# Designing a helical minibinder against SepF

How can a binder grip a surface whose side chains offer so little to hold? This site on the cell division protein SepF, from an unclassified Candidatus Margulisiibacteriota organism, was mostly helical. Small alanine, glycine and serine residues lay among protruding phenylalanines and several charged groups. A partner had to cover the nonpolar surface while accommodating the charges beside it.

Target sequence: MMENAKAFFGLDLDITGSKQTTRPVAQISIIEPRSFLEAESIASLLLDRTPVLINLAHIDDHEGNRLLEFLAGSLFAIDGEMVRVSKLIYLTSPSSTAINYVEKSQ

Starting binder, 89 residues: MSIEEKIIELREKLEELLEKAEEELIELVAKPIAVTSLLIFNYQTGKFEKLVNMAYEKAEKAIKEKGLKSKFPKEYKEILKLFEEIVNS

Here is the predicted structure of the unmutated complex.
């Protein structure tokens, strides 16, 4: 039953061996970085065409600003974009994914 | 002057130009400013050289192609000289 449910829901199974496996629908990664050291992993996600939502709540202001500057340069290199969602939350995406910010009324 | 100091000077000149730029030139200048932070990161760590090279070439091309020379000829020459010095180091 468990294995049938995995197949029914389209979980990643190697069914033929020689076929190129593809990941399912595009993913968005949510990251709460604690230091600039995580810049490398975030850039790798963007190079792999994965949008990243970045929550700066757990990083000091200096490290957070440094990270945002690094990401702005990286996104320029790949024709991506970055949108500020709120004071400490940024959504970044590679060029294959457009960002549409819909302003809510109070 | 070290490469890091040249990158910092490049950023400062781009920031000064941003204060002078009219709307049609603001994005032309703002994107290369972001690239200077990536250049400093690469100089300090040696990481992401491919990404840095892509960003650097796009920034230099954008500066050369978008009419900055006619509007701000002095600043244009200074900025391009710094880009060339950073690359050739």
């Amino acid at each position: 039953m468990m294995e049938n449910a995995k197949a029914f829901f389209g979980l990643d199974l190697d069914i033929t061996g020689s076929k190129q496996t593809t990941r399912p629908v595009a993913q968005i990664s949510i990251i709460e970085p604690r230091s600039f050291l995580e810049a490398e992993s975030i850039a790798s996600l963007l190079l792999d065409r994965t949008p990243v939502l970045i929550n700066l709540a757990h990083i000091d202001d200096h490290e957070g600003n440094r990270l945002l500057e690094f990401l702005a340069g990286s996104l320029f290199a790949i024709d991506g974009e970055m949108v500020r969602v709120s004071k400490l939350i940024y959504l970044t995406s590679p060029s294959s994914t457009a960002i549409n910010y819909v302003e809510k009324s109070q | 002057m070290s490469i890091e100091e040249k990158i910092i000077e490049l950023r400062e000149k781009l920031e000064e130009l941003l204060e002078k730029a009219e709307e049609e030139l603001i994005e032309l200048v703002a994107k290369p400013i972001a690239v200077t932070s990536l250049l400093i990161f690469n100089y300090q760590t040696g990481k992401f050289e491919k990404l840095v090279n892509m960003a650097y070439e796009k920034a230099e091309k954008a500066i050369k192609e978008k009419g900055l020379k006619s509007k701000f000829p002095k600043e244009y020459k200074e900025i391009l000289k710094l880009f060339e010095e950073i690359v050739n180091s």

Every structure and every gain or loss in binding described here came from computation, and none was checked by measurement. Each mutant was made from the running best, initially the starting binder, and compared with it. All mutations were in the binder.

## 1. Arginine 11 to isoleucine and leucine 51 to lysine

Arg11, in helix 1, formed a salt bridge with target Glu69, while Leu51, in helix 3, lay against target Ser74 and Ala77. Predicted affinity fell sharply, and the mutant could not be placed reliably on the target. Losing an ion pair or putting a charge into a packed position could have been responsible, but the two effects were not separated.

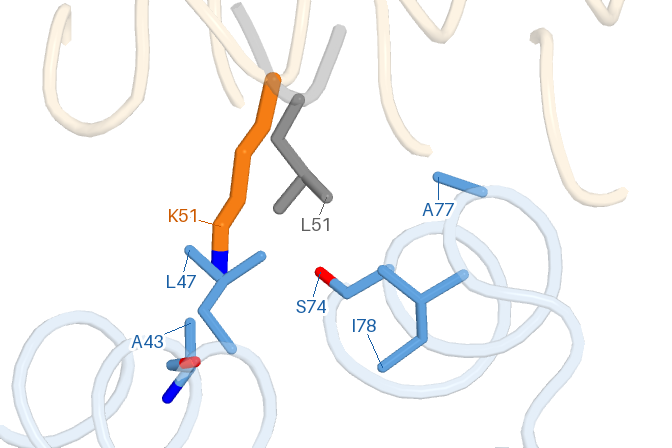
Leucine 51 to lysine, overlaid on the earlier pose near target Leu47, Ser74 and Ala77, with the old side chain gray, the new one orange and target residues blue. The close-ups each come from a single predicted structure, whose polar contacts are dashed; the discussion ignores those that don't recur across predictions.

## 2. Phenylalanine 48 to proline

Phe48, in a binder loop, rested on target Glu40 and Ala43. The mutant came out behind in the prediction, with no dependable binding geometry. Proline probably covered less surface than the aromatic ring, and may also have constrained the loop.

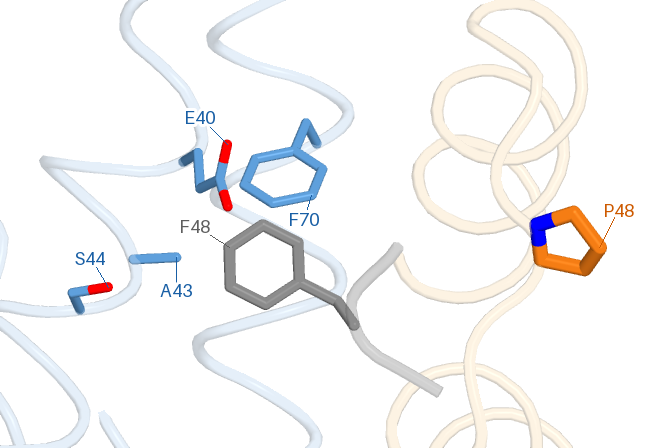
Phenylalanine 48 to proline, overlaid on the earlier pose beside target Glu40, Ala43 and Phe70.

## 3. Lysine 31 to alanine and alanine 55 to glutamate

Lys31, in helix 2, leaned on target Phe76, and Ala55, in helix 3, met target Ala77. The pair was computed to be strongly unfavorable, leaving the complex uncertain. A carboxylate would plausibly fit poorly between two closely packed helices, although shortening the lysine might also have cost packing.

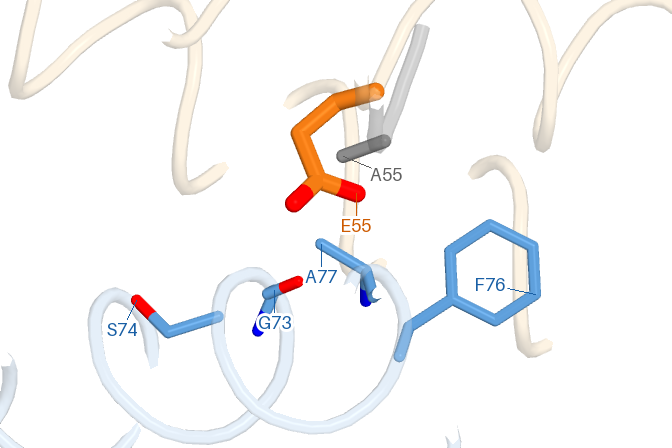
Alanine 55 to glutamate, overlaid on the earlier pose near target Gly73, Phe76 and Ala77.

## 4. Alanine 55 to proline

This mutation altered only the binder alanine facing target Ala77. Predicted binding was greatly reduced, and no trustworthy pose emerged. Proline cannot donate a backbone hydrogen bond, so it may have distorted helix 3 where it approached the target.

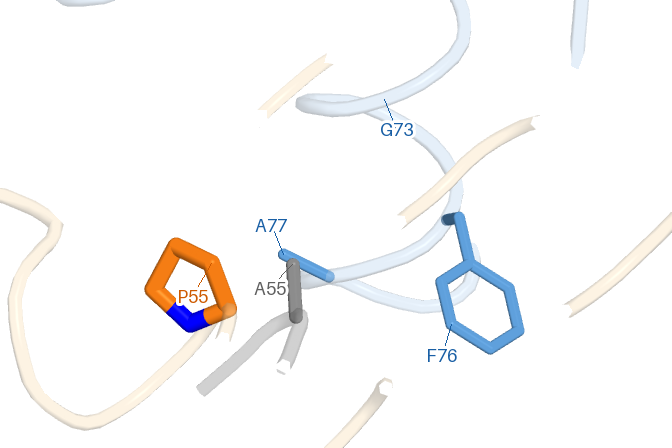
Alanine 55 to proline, overlaid on the earlier pose near target Gly73, Phe76 and Ala77.

## 5. Phenylalanine 48 to histidine

Histidine replaced the loop residue that covered target Glu40 and Ala43. Predicted affinity fell, and the binder's placement was doubtful. Aromaticity alone seemed insufficient: histidine's smaller, more polar ring was probably a poorer cover for this patch.

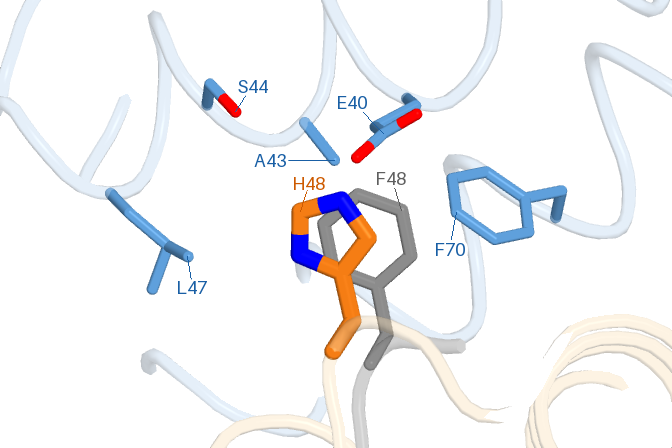
Phenylalanine 48 to histidine, with target Glu40, Ala43 and Phe70.

## 6. Leucine 38 to isoleucine

Leu38, in helix 2, sat against target Phe70 and Gly73. The mutation was computed to be unfavorable and gave no convincing complex. Because these residues are isomers, shape was the likely cause. Isoleucine branches nearer the backbone, which may have hindered a close approach to the target helix.

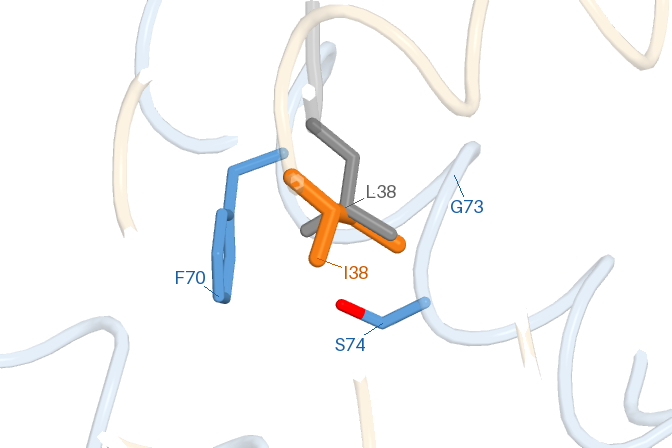
Leucine 38 to isoleucine, with target Phe70, Gly73 and Ser74.

## 7. Lysine 58 to leucine

Lys58, in helix 3, packed against target Phe76 and Ala77, hydrogen bonded to the Phe76 backbone and formed a salt bridge with target Asp79. The mutant came out far behind in the prediction, its pose unresolved. Leucine could supply hydrocarbon but neither polar interaction, suggesting that lysine's charged tip mattered.

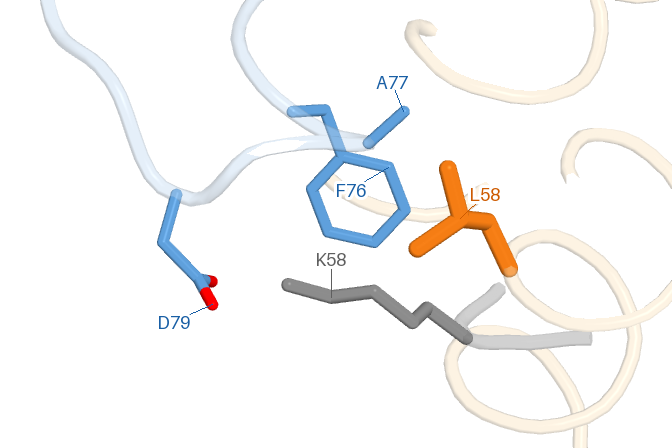
Lysine 58 to leucine, overlaid on the earlier pose beside target Phe76, Ala77 and Asp79.

## 8. Arginine 11 to lysine

Here the binder's salt-bridge partner for target Glu69 was exchanged for another positive residue. Predicted binding was essentially unchanged, and Arg11 was retained. Lys11 made no persistent target contact, so the bridge appeared dispensable. That cast suspicion on Lys51 in mutant 1, although isoleucine at position 11 was never tested alone.

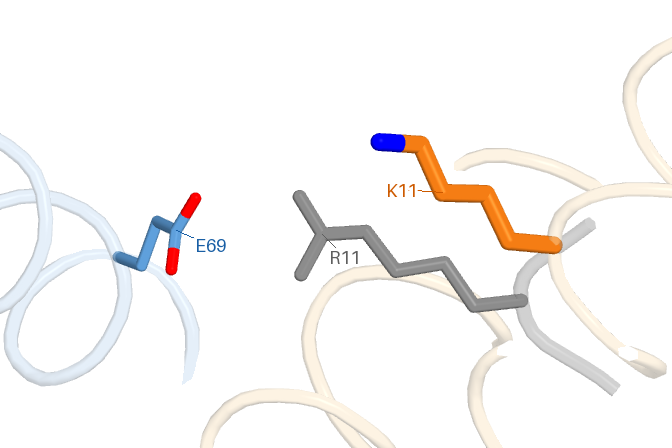
Arginine 11 to lysine, with target Glu69.

## 9. Alanine 55 to isoleucine

A larger nonpolar residue replaced the helix 3 alanine that touched target Ala77. Predicted affinity fell steeply, with no reliable arrangement of the two proteins. Together with the glutamate and proline mutants, this suggested a tight space that required a small residue compatible with a helix.

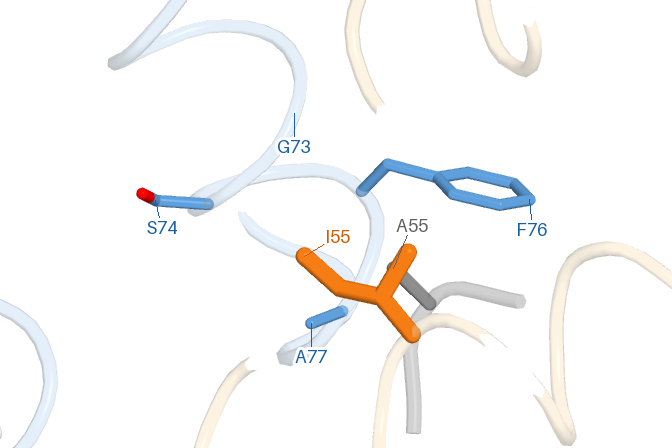
Alanine 55 to isoleucine, with target Gly73, Ser74, Phe76 and Ala77.

## 10. Valine 35 to threonine and leucine 38 to glutamine

In helix 2, Val35 contacted target Phe76, and Leu38 contacted target Phe70 and Gly73. Predicted binding was reduced, and the pose became uncertain. Both mutations placed polar groups against aromatic target residues, probably making burial costlier, but neither could be blamed individually.

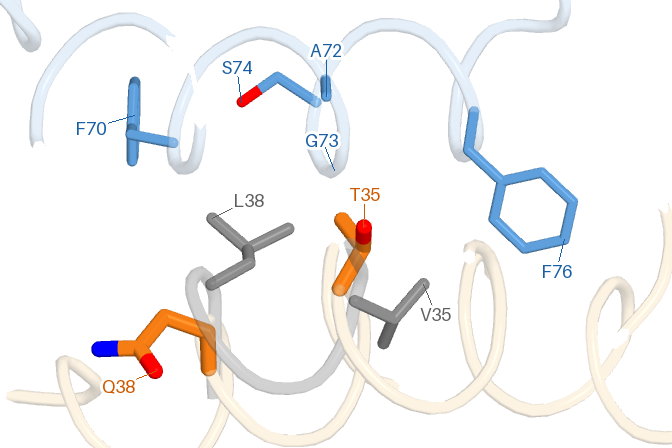
Valine 35 to threonine and leucine 38 to glutamine, overlaid on the earlier pose near target Phe70, Gly73 and Phe76.

## 11. Phenylalanine 41 to alanine

Phe41, in helix 2, met the rings of target Phe36 and Phe70. Predicted affinity rose substantially, and this mutant became the running best. Ala41 still touched both rings. Elsewhere, binder Phe48 gained contact with target Ala39, while binder Leu51 lost contact with target Ala77. The original ring had probably crowded the interface, and removing it may have let the binder settle into a better fit.

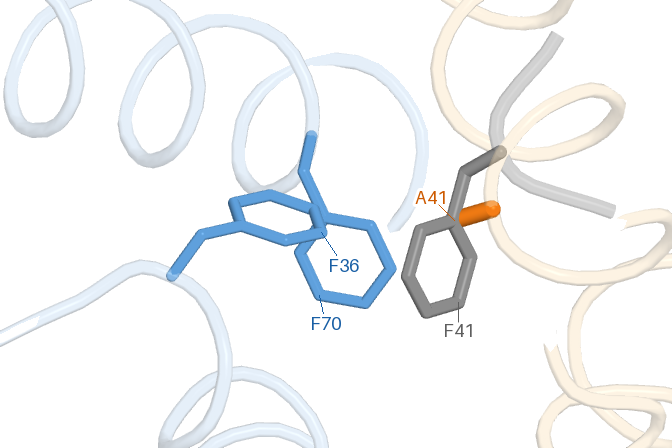
Phenylalanine 41 to alanine, with target Phe36 and Phe70.

## 12. Methionine 54 to leucine

In the running best, Met54 of helix 3 reached target Ala77 and Ile78. The mutation was computed to be roughly neutral and was not carried forward. Leu54 kept the Ala77 contact but no longer reached Ile78, suggesting that methionine's extra length contributed little.

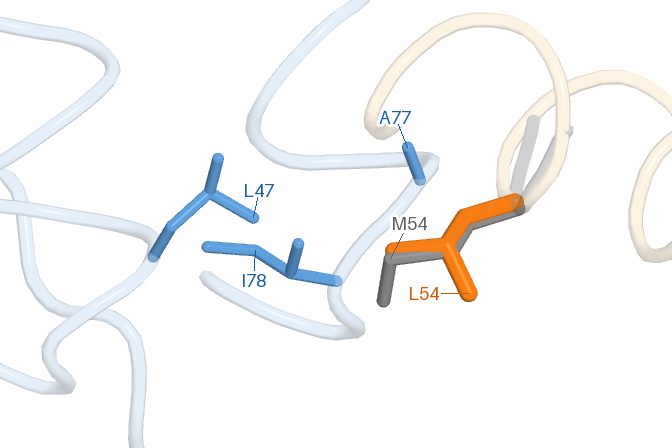
Methionine 54 to leucine, with target Leu47, Ala77 and Ile78.

## 13. Leucine 38 to serine

Binder Leu38 now rested on target Phe70. With serine in its place, predicted binding was severely reduced, and no credible pose was found. A short polar side chain probably left the ring poorly covered. Considered alongside isoleucine and glutamine, the result pointed to a need for both leucine's shape and its hydrophobicity.

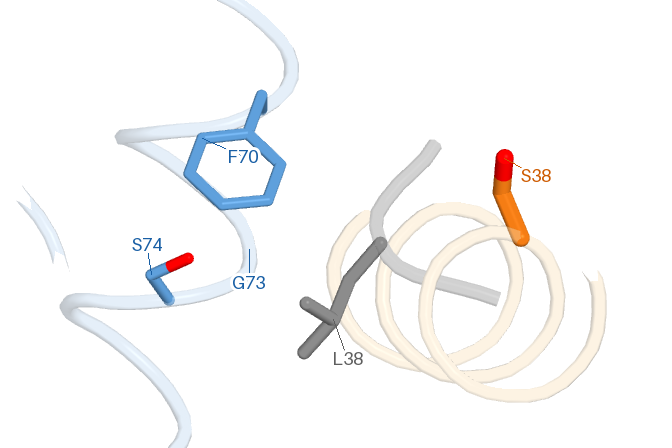
Leucine 38 to serine, overlaid on the earlier pose near target Phe70, Gly73 and Ser74.

## 14. Alanine 21 to valine and isoleucine 40 to methionine

Neither Ala21, in a binder loop, nor Ile40, in helix 2, made lasting contact with the target. The mutant came out ahead in the prediction and became the running best, carrying both mutations forward with Ala41. The new residues also lacked lasting target contacts, so direct interactions did not explain the gain. Better packing within the binder was possible, but neither mutation could be credited alone.

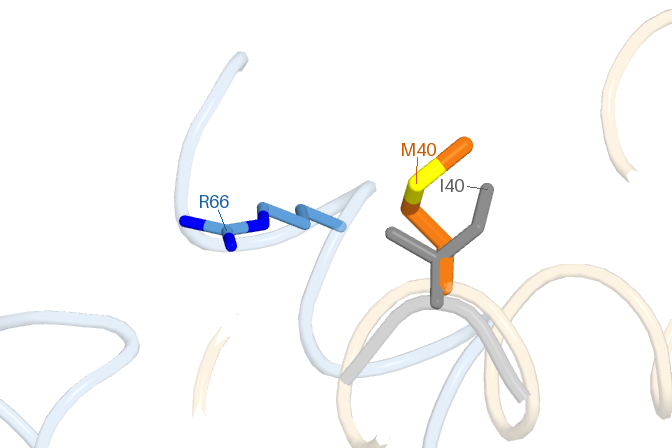
Isoleucine 40 to methionine, with target Arg66.

## 15. Phenylalanine 48 to asparagine

By this stage, binder Phe48 spanned target Ala39, Glu40, Ala43 and Phe70. The mutation was computed to be highly unfavorable. Asn48 retained only the Phe70 contact, and the neighboring binder Lys47 lost its salt bridge with target Glu40. The large nonpolar ring had apparently both covered the patch and helped position the loop, roles that proline and histidine had also seemed unable to fill.

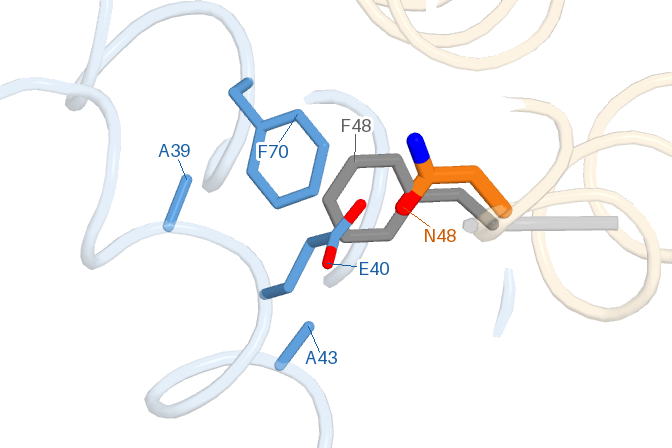
Phenylalanine 48 to asparagine, with target Ala39, Glu40, Ala43 and Phe70.

## 16. Isoleucine 26 to valine

Ile26 lay in helix 2 and had no stable contact with the target. Predicted affinity stayed about level, so the running best was kept. Val26 likewise stayed clear of the target, and losing a single carbon there was apparently tolerated.

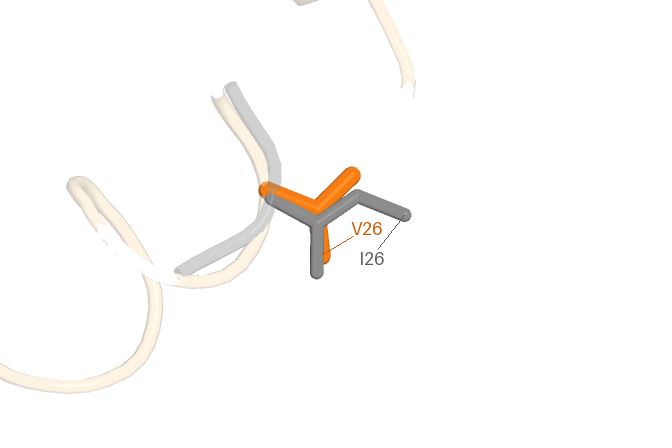
Isoleucine 26 to valine, with no target residue close enough to be drawn.

## 17. Phenylalanine 48 to asparagine and lysine 50 to glutamate

Binder Phe48 covered target Ala39, Glu40, Ala43 and Phe70, while Lys50, in helix 3, lay against target Leu47. This combination came out far behind in the prediction. Glu50 still touched target Leu47, but Asn48 held only Phe70, and the bridge from binder Lys47 to target Glu40 disappeared. Asn48 alone had produced the same losses, so it probably accounted for the result, and the charge reversal offered no evident rescue.

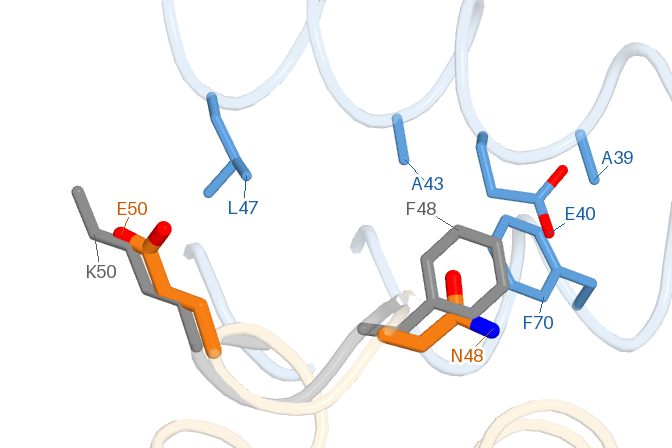
Phenylalanine 48 to asparagine and lysine 50 to glutamate, with target Ala39, Glu40, Ala43, Leu47 and Phe70.

## 18. Glutamate 12 to lysine and leucine 82 to isoleucine

Glu12, in helix 1, and Leu82, in helix 5, had no sustained contacts with the target. Predicted affinity fell markedly. Neither replacement engaged the target, leaving the loss unexplained by contacts. Either mutation might have disturbed the binder's own fold.

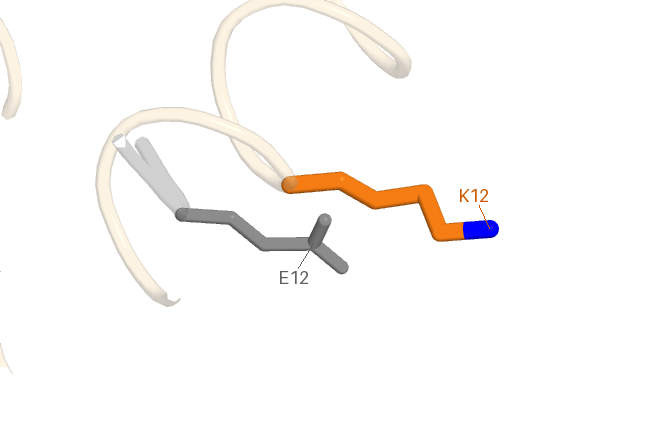
Glutamate 12 to lysine, with no target residue close enough to be drawn.

## What the predictions favored for this target

The best design overall was mutant 14, which differed from the start by alanine 21 to valine, isoleucine 40 to methionine and phenylalanine 41 to alanine. It came out far ahead of the starting binder in the prediction, with a confidently modelled interface.

Final binder: MSIEEKIIELREKLEELLEKVEEELIELVAKPIAVTSLLMANYQTGKFEKLVNMAYEKAEKAIKEKGLKSKFPKEYKEILKLFEEIVNS

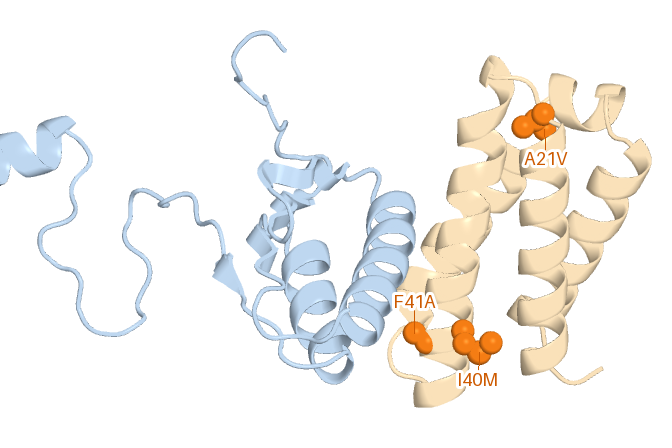
The whole final complex, with the target pale blue, the binder pale orange and side chains that differ from the start shown as orange spheres.

The predictions favored matching side-chain size to the available room, chiefly along binder helices 2 and 3 and the loop between them. Alanine suited position 41, facing target Phe36 and Phe70, and position 55, facing target Ala77. Larger nonpolar residues were preferred at position 38, where leucine met target Phe70, and position 48, where phenylalanine covered the patch around target Ala43. Binder Val35 and Leu51 added nonpolar packing, though neither was tested alone, and position 54 accepted methionine or leucine.

Among the polar contacts, the best-supported was that of binder Lys58 with target Asp79. The final model also joined binder Lys47 to target Glu40, binder Ser37 to target Glu69 and binder Gln44 to target Arg66, but those binder positions were never mutated. Arg11 could give way to lysine with little predicted effect.

The predictions argued against bulk at binder positions 41 and 55, proline at 48 or 55, smaller polar residues at 48, isoleucine or polar residues at 38, and loss of the charged tip at 58. They also cautioned against treating residues outside the interface as free to change, since such mutations moved predicted affinity in both directions.